# Fitting a nanobody to a 4'-phosphopantetheinyl transferase

The target was a 4'-phosphopantetheinyl transferase from Nocardioides, possibly one domain of it: MEREQLRALADAVFREEVGAVVVARLCPRCASGGHGRPVVRVASGRAPAVSVSYAPGLIAVAWSHEGPVGVDVEAAGPPVDGIDRREWTEVEAAFKAGGAVPLSALALPPAYVGTLAGGDDAQWRIAGPGAEPS

The starting binder was a nanobody of 121 residues, numbered sequentially along the chain: QVQLQESGGGLVQAGGSLRLSCAASGRTDSIDVYGWFRQAPGKEREFVAAIFVENDVANYADSVKGRFTISRDNAKNTVYLQMNSLKPEDTAVYYCAAKDEDGGGPRFNYWGQGTQVTVSS

The two are predicted to dock like this:
């Protein structure tokens, strides 16, 4: 499944689970609205913090109403260039949340590893072909 | 498309310090992460430190936490590794690496040629 199709799944998850609509995507390094972090709006109240991560066949979505959030997923496998894949998901998730926040391992199908960065209120979901039980 | 050149390696006594530099050139605008890796003789290459371009958030391998600091000079397109309290087991070739925003996972796309660091007991 191509990244554009996985992105559409992520937008659907925000709509279904959060009642949120993706209204833009912001790249912190350029002004383009065609890629980057999702920006969401809700019908009432303050929009939650959100984070998205893609792996082959899988999209992970996280949100938090109380603080920053980050999520990262990867295909499971041996280390790459001396980097453990699960440990790297901790690095990426923390970065997406903007620094030092609590980290927790995601319970994912065996083909994947992943980390959630955020407080106790942070929630997450996965979608895509890889989300099905093996 | 991106070239990385390390400098600053050398011979140092245990307990000493070195600062490595990595000059980045070429099409660096798509780089998300810079990293330092090292490889000792007969061992696999291992992660040392990474820094994210967007917000300068840094991450370290457990073996170097509290002793090494990664940093960037954005104006110079240069990444540094300050290595303090060096131990003989830090002896290795140190590589600068960069990760493209399009790459998923821990794979770094661009690599320097490496600089030797030797810590004598």
């Amino acid at each position: 499944m191509e990244r554009e199709q996985l992105r559409a799944l992520a937008d659907a998850v925000f709509r279904e689970e959060v009642g949120a609509v993706v209204v833009a995507r912001l790249c912190p390094r350029c002004a383009s609205g065609g890629h980057g972090r999702p920006v969401v709006r809700v019908a009432s109240g303050r929009a939650p913090a959100v984070s998205v991560s893609y792996a082959p066949g899988l999209i992970a979505v996280a949100w938090s109403h109380e603080g920053p959030v980050g999520v990262d997923v990867e295909a499971a496998g041996p280390p790459v260039d001396g980097i453990d894949r699960r440990e790297w998901t901790e690095v990426e998730a923390a970065f997406k949340a903007g620094g030092a926040v609590p980290l927790s391992a995601l319970a994912l199908p065996p083909a994947y590893v992943g980390t959630l960065a955020g407080g106790d209120d942070a929630q997450w979901r996965i979608a895509g072909p890889g989300a099905e039980p093996s | 498309q991106v070239q990385l050149q390390e400098s600053g390696g050398g011979l140092v006594q245990a307990g000493g310090s070195l600062r490595l530099s990595c000059a980045a050139s070429g099409r660096t605008d798509s780089i998300d992460v810079y990293g330092w890796f090292r490889q000792a003789p007969g061992k696999e290459r291992e992660f040392v430190a990474a820094i994210f371009v967007e917000n300068d958030v840094a991450n370290y391998a457990d073996s170097v936490k509290g002793r090494f600091t990664i940093s960037r000079d954005n104006a110079k397109n240069t990444v540094y590794l300050q290595m303090n309290s060096l131990k003989p087991e830090d002896t290795a070739v140190y590589y600068c690496a960069a990760k493209d925003e399009d790459g998923g996972g821990p794979r770094f796309n661009y690599w320097g040629q490496g600089t030797q660091v030797t810590v004598s007991s």

The site combined a helical surface, bearing target W88, V91, E92 and F95, with a loop bearing V80, D81 and I83. The binder's CDR2 lay against the helical surface, while CDR3 and several framework residues met the loop and W88. Nearby, target R29 and R37 formed salt bridges with binder D32 and E54.

Every structure and change in binding described here was predicted, and none was measured. Each step was built on the best design so far, called the working design, and compared with it.

## The charged rim and the edge of CDR2

Step 1 combined E54D and N59Y in CDR2. Carrying these substitutions, the nanobody was predicted to bind about as well as the working design, which stayed unchanged. Binder E54 had rested against target P28 and F95 and paired with R37, whereas the shorter aspartate kept only P28. Tyrosine at 59 met target V91, as asparagine had, and binder F47 lost contact with W88. The R37 salt bridge therefore seemed dispensable, unless the tyrosine masked its loss.

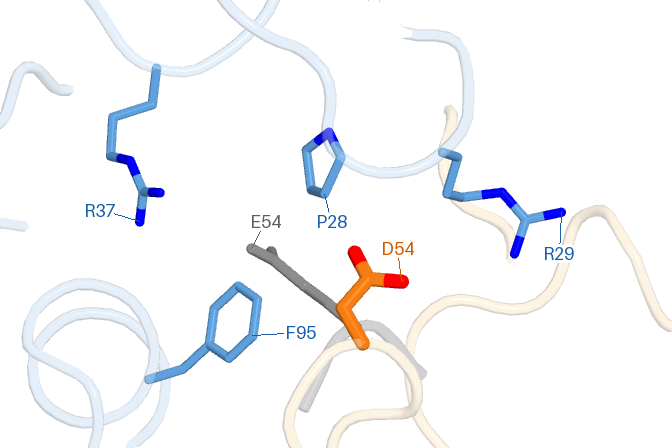
E54D with target P28, R29, R37 and F95; in the close-ups, the old side chain is gray, the new one orange and target residues blue. Each close-up shows one of several predicted models, with close polar atoms joined by dashes; the discussion ignores those that don't recur across predictions.

Step 2 made E101L in CDR3. In this variant, the binder's predicted hold on the target was essentially unchanged, and leucine was not adopted. The glutamate had only grazed target R29, and leucine settled against it. Arginine does offer a nonpolar stem, but covering it here brought no evident benefit.

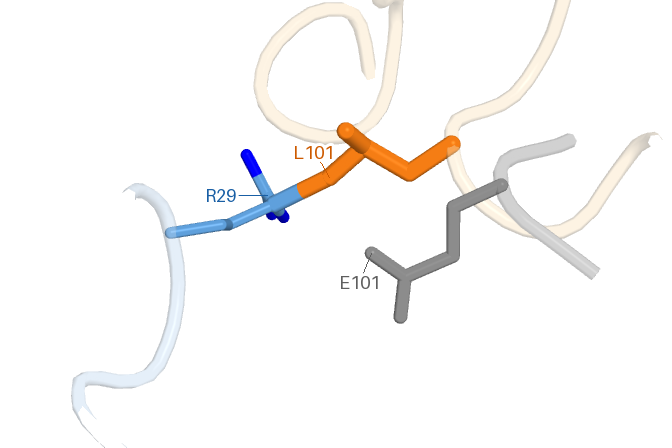
E101L with target R29.

Step 3 paired N55V with N59M in CDR2. The interface was likely about as good as that of the working design, so neither was kept. Valine preserved the contact with target F95, and the flexible methionine extended from V91 to I83, E87 and W88. Binder V33 and E54 gained contacts and F47 traded W88 for G82, but K99 lost its salt bridge to target E92 and W111 left D81. These gains and losses may have cancelled.

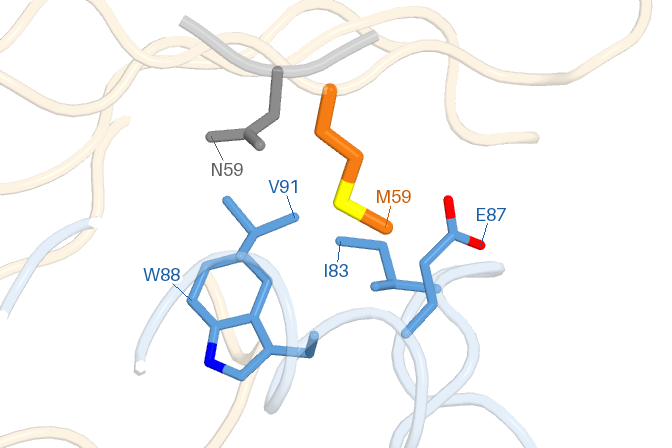
N59M with target I83, E87, W88 and V91.

Step 4 made E54V. When it was modeled, the complex was destabilized, and glutamate stayed. No reliable pose emerged to show what became of the contacts with target P28, F95 and R37. Since aspartate had been tolerated without the salt bridge, the position may need an acidic or polar group near the basic rim more than that particular ion pair.

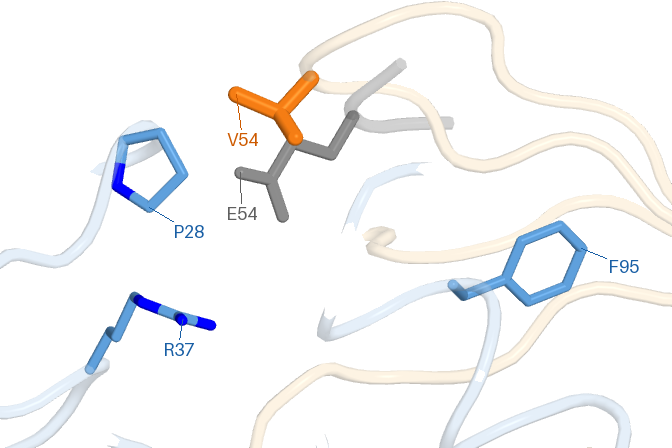
E54V with target P28, R37 and F95.

Step 5 combined E101S and G104R in CDR3. Carrying both, the nanobody was predicted to be a stronger binder, and it became the working design. Serine gave up the faint contact with target R29. Where glycine had brushed E74, arginine hydrogen-bonded to the backbone of target Y54, although it also approached the like-charged R3. Three binder contacts disappeared: F47 with W88, the K99 salt bridge to E92 and the G105 backbone hydrogen bond to E74. The new hydrogen bond may have helped, but the contacts did not fully explain the gain, and neither substitution was tested alone.

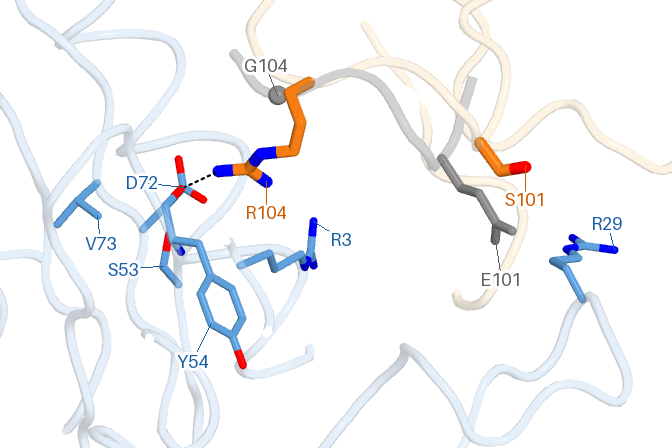
G104R and E101S with target R3, R29, S53, Y54, D72 and V73.

## The surface around target I83, W88 and F95

Step 6 paired V57R in CDR2 with R107M in CDR3. In this variant, the predicted hold was far weaker, and both were discarded. Binder V57 had nestled against target F95, G98 and G99, and R107 had lain on V80. The variant could not be placed with confidence. A long, charged arginine might fit poorly in the valine's niche, but the change at 107 could equally have been responsible.

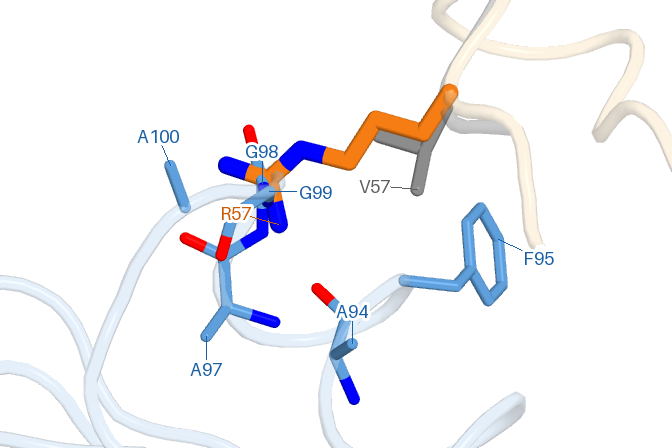
V57R, laid onto the earlier design's pose, with target A94, F95, A97, G98, G99 and A100.

Step 7 introduced I31W in CDR1 and A50W in CDR2. The interface was likely far worse than that of the working design, which was retained. Binder I31 had only skimmed target R29, while A50 sat directly against W88. No dependable pose was found. Crowding was a plausible cause, since tryptophan needs much more room than alanine, though the two substitutions could not be judged separately.

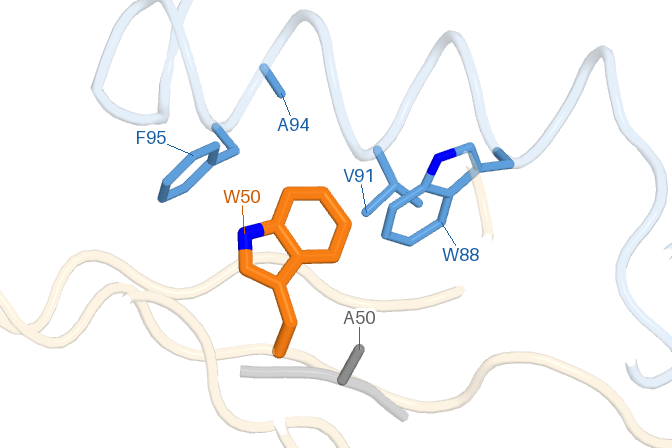
A50W with target W88, V91, A94 and F95.

Step 8 made P106F in CDR3. When it was modeled, the complex became less stable, so proline remained. Proline had fitted against target V80, I83 and W88. Phenylalanine kept V80 and W88 and reached E74 and R85, but lost I83. Touching more residues apparently did not repay the loss of that nonpolar contact, or of the restraint that proline places on a loop.

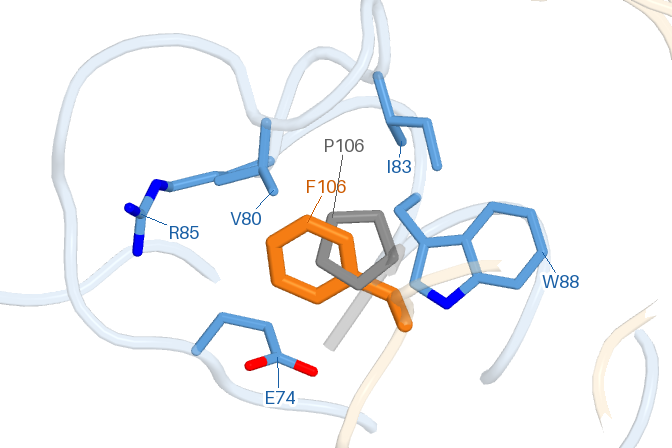
P106F with target E74, V80, I83, R85 and W88.

Step 9 made F108Y in CDR3. Carrying it, the nanobody was predicted to be a far weaker binder, and it was set aside. Binder F108 had pressed against target I83 and W88, and the variant had no trustworthy pose. Tyrosine adds only a hydroxyl, which suggested that this spot lacked either room or a hydrogen-bonding partner for it.

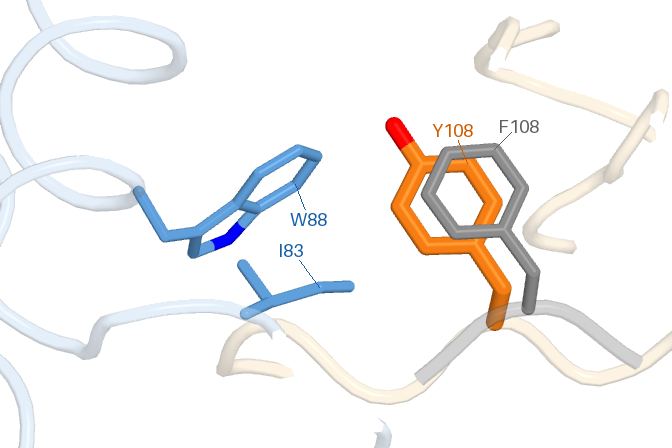
F108Y with target I83 and W88.

Step 10 combined V57Y with F108Y. In this variant, the predicted hold was weaker than that of the working design, and neither was kept. With the pose again uncertain, the fate of the contacts from binder 57 to target F95, G98 and G99, and from 108 to I83 and W88, was unknown. The drop was smaller than with F108Y alone, so V57Y could not be called harmful in itself.

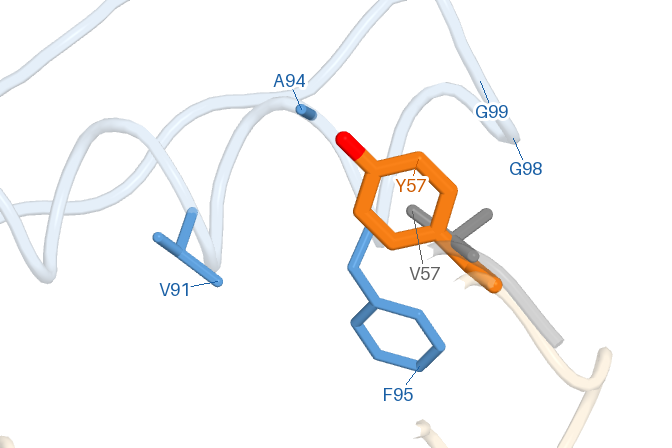
V57Y with target V91, A94, F95, G98 and G99.

Step 11 made F108I. The interface was likely far worse, and phenylalanine stayed. No convincing pose showed isoleucine taking over the contacts with target I83 and W88. Nonpolar character alone thus seemed insufficient. Together with the tyrosine result, this pointed to a need for a flat ring without a polar tip.

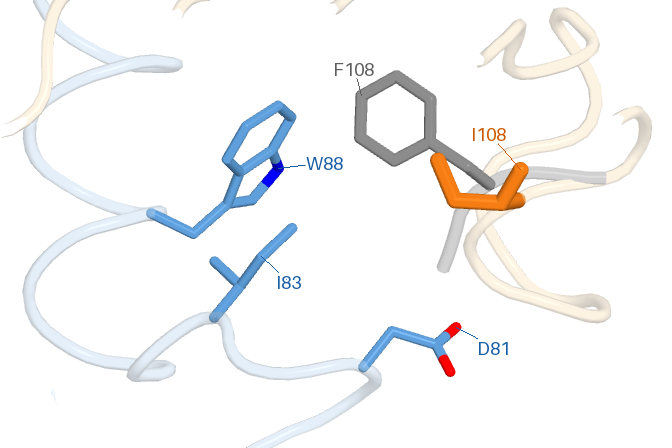
F108I, laid onto the earlier design's pose, with target D81, I83 and W88.

Step 12 made N59I in CDR2. When it was modeled, the complex was destabilized, and asparagine was retained. Isoleucine still met target V91, but binder A50 lost its contact with W88. Tyrosine and methionine had been tolerated here in paired substitutions, so the difficulty was perhaps isoleucine's branching close to the backbone rather than its size or nonpolar nature.

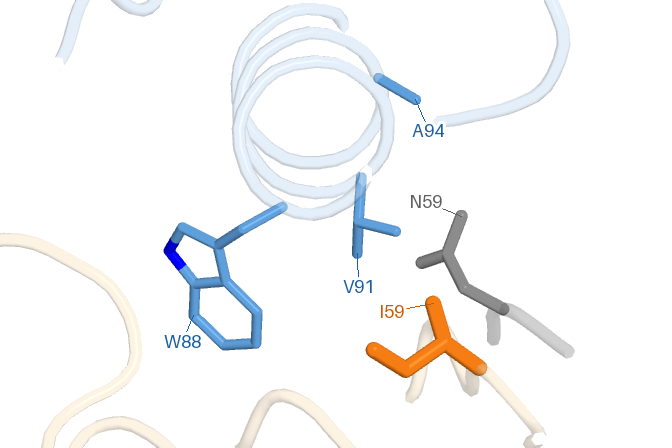
N59I with target W88, V91 and A94.

Step 13 paired A50E in CDR2 with K99A in CDR3. Carrying both, the nanobody was expected to bind far more weakly, and they were dropped. Binder A50 had lain against target W88, which K99 by then only grazed. The new pose was unresolved. Burying a carboxylate against the tryptophan could be costly, although removing the lysine may also have mattered.

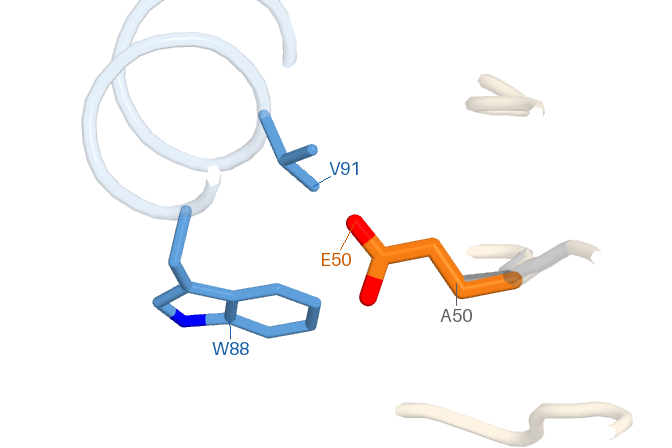
A50E, laid onto the earlier design's pose, with target W88 and V91.

## The loops near target R29 and E74

Step 14 made D32H in CDR1. In this variant, the predicted hold was stronger, and it became the working design. The aspartate's original salt bridge to target R29 had already faded to a marginal contact. Histidine instead lay against F95. Its ring probably suited that aromatic neighbor, and the change also removed a negative charge from the vicinity of target E92.

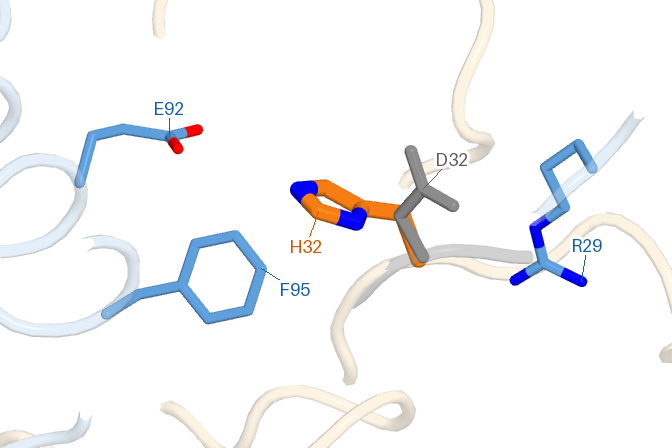
D32H with target R29, E92 and F95.

Step 15 made V53P in CDR2. The interface was likely better, and proline joined the working design. Valine had made no consistent target contact, and proline scarcely reached R29. The clearer change was at binder H32, which now rested against target E92 and hydrogen-bonded to it. Proline may have acted indirectly, shaping CDR2 so that the neighboring CDR1 sat more favorably.

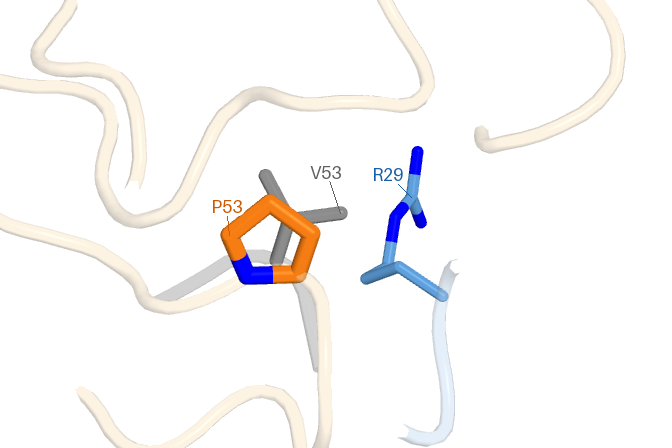
V53P with target R29.

Step 16 made G105S in CDR3. When it was modeled, the complex was about as stable as before, and glycine stayed. Glycine had brushed target E74 and W88, and serine touched E74 and V80 just as lightly. Binder R104 again came near the like-charged target R3. The added hydroxyl apparently found no useful partner.

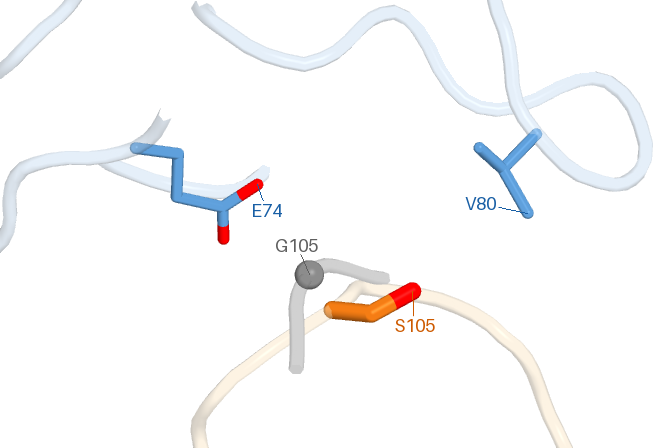
G105S with target E74 and V80.

## The assembled interface

The best design overall came from step 15 and carried D32H, V53P, E101S and G104R: QVQLQESGGGLVQAGGSLRLSCAASGRTDSIHVYGWFRQAPGKEREFVAAIFPENDVANYADSVKGRFTISRDNAKNTVYLQMNSLKPEDTAVYYCAAKDSDGRGPRFNYWGQGTQVTVSS

It was predicted to bind far better than the starting nanobody, with moderate confidence in the modeled interface.

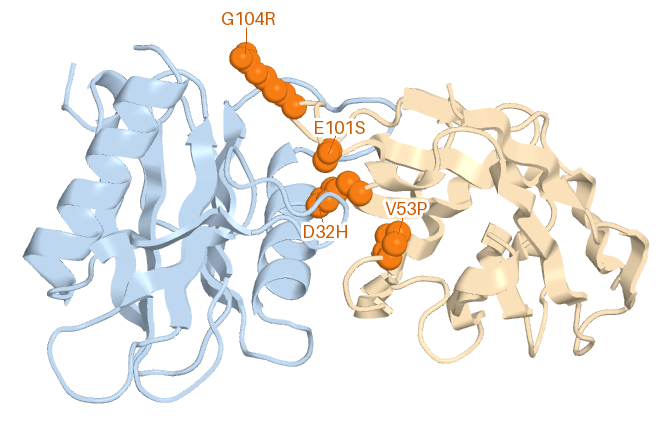
The whole final complex, with the target pale blue, the binder pale orange and the side chains that differ from the start as orange spheres.

## What the predictions favor against this target

The predictions favored close, mostly nonpolar packing on two patches. At target V80, I83 and W88, binder P106 and F108 were central, supported by V33, F37 and R107, with W111 against D81. Position 108 preferred phenylalanine to both tyrosine and isoleucine, and 106 preferred compact proline to phenylalanine. At target V91, E92 and F95, binder F52 supplied an aromatic ring, and H32 offered both a ring and a hydrogen bond to E92. Binder E54, N55, V57 and N59 completed this patch, with N55 hydrogen-bonding to the backbone of F95.

Around these patches, the models favored an acidic residue over valine at binder 54, proline at 53, and S101 with R104 as a pair. They disfavored isoleucine at 59. Bulk or charge at 50, and V57R with R107M, also looked best avoided, although that evidence came only from paired substitutions. Extra contacts alone did not assure a predicted gain, and the starting salt bridges mattered less than their presence might have suggested.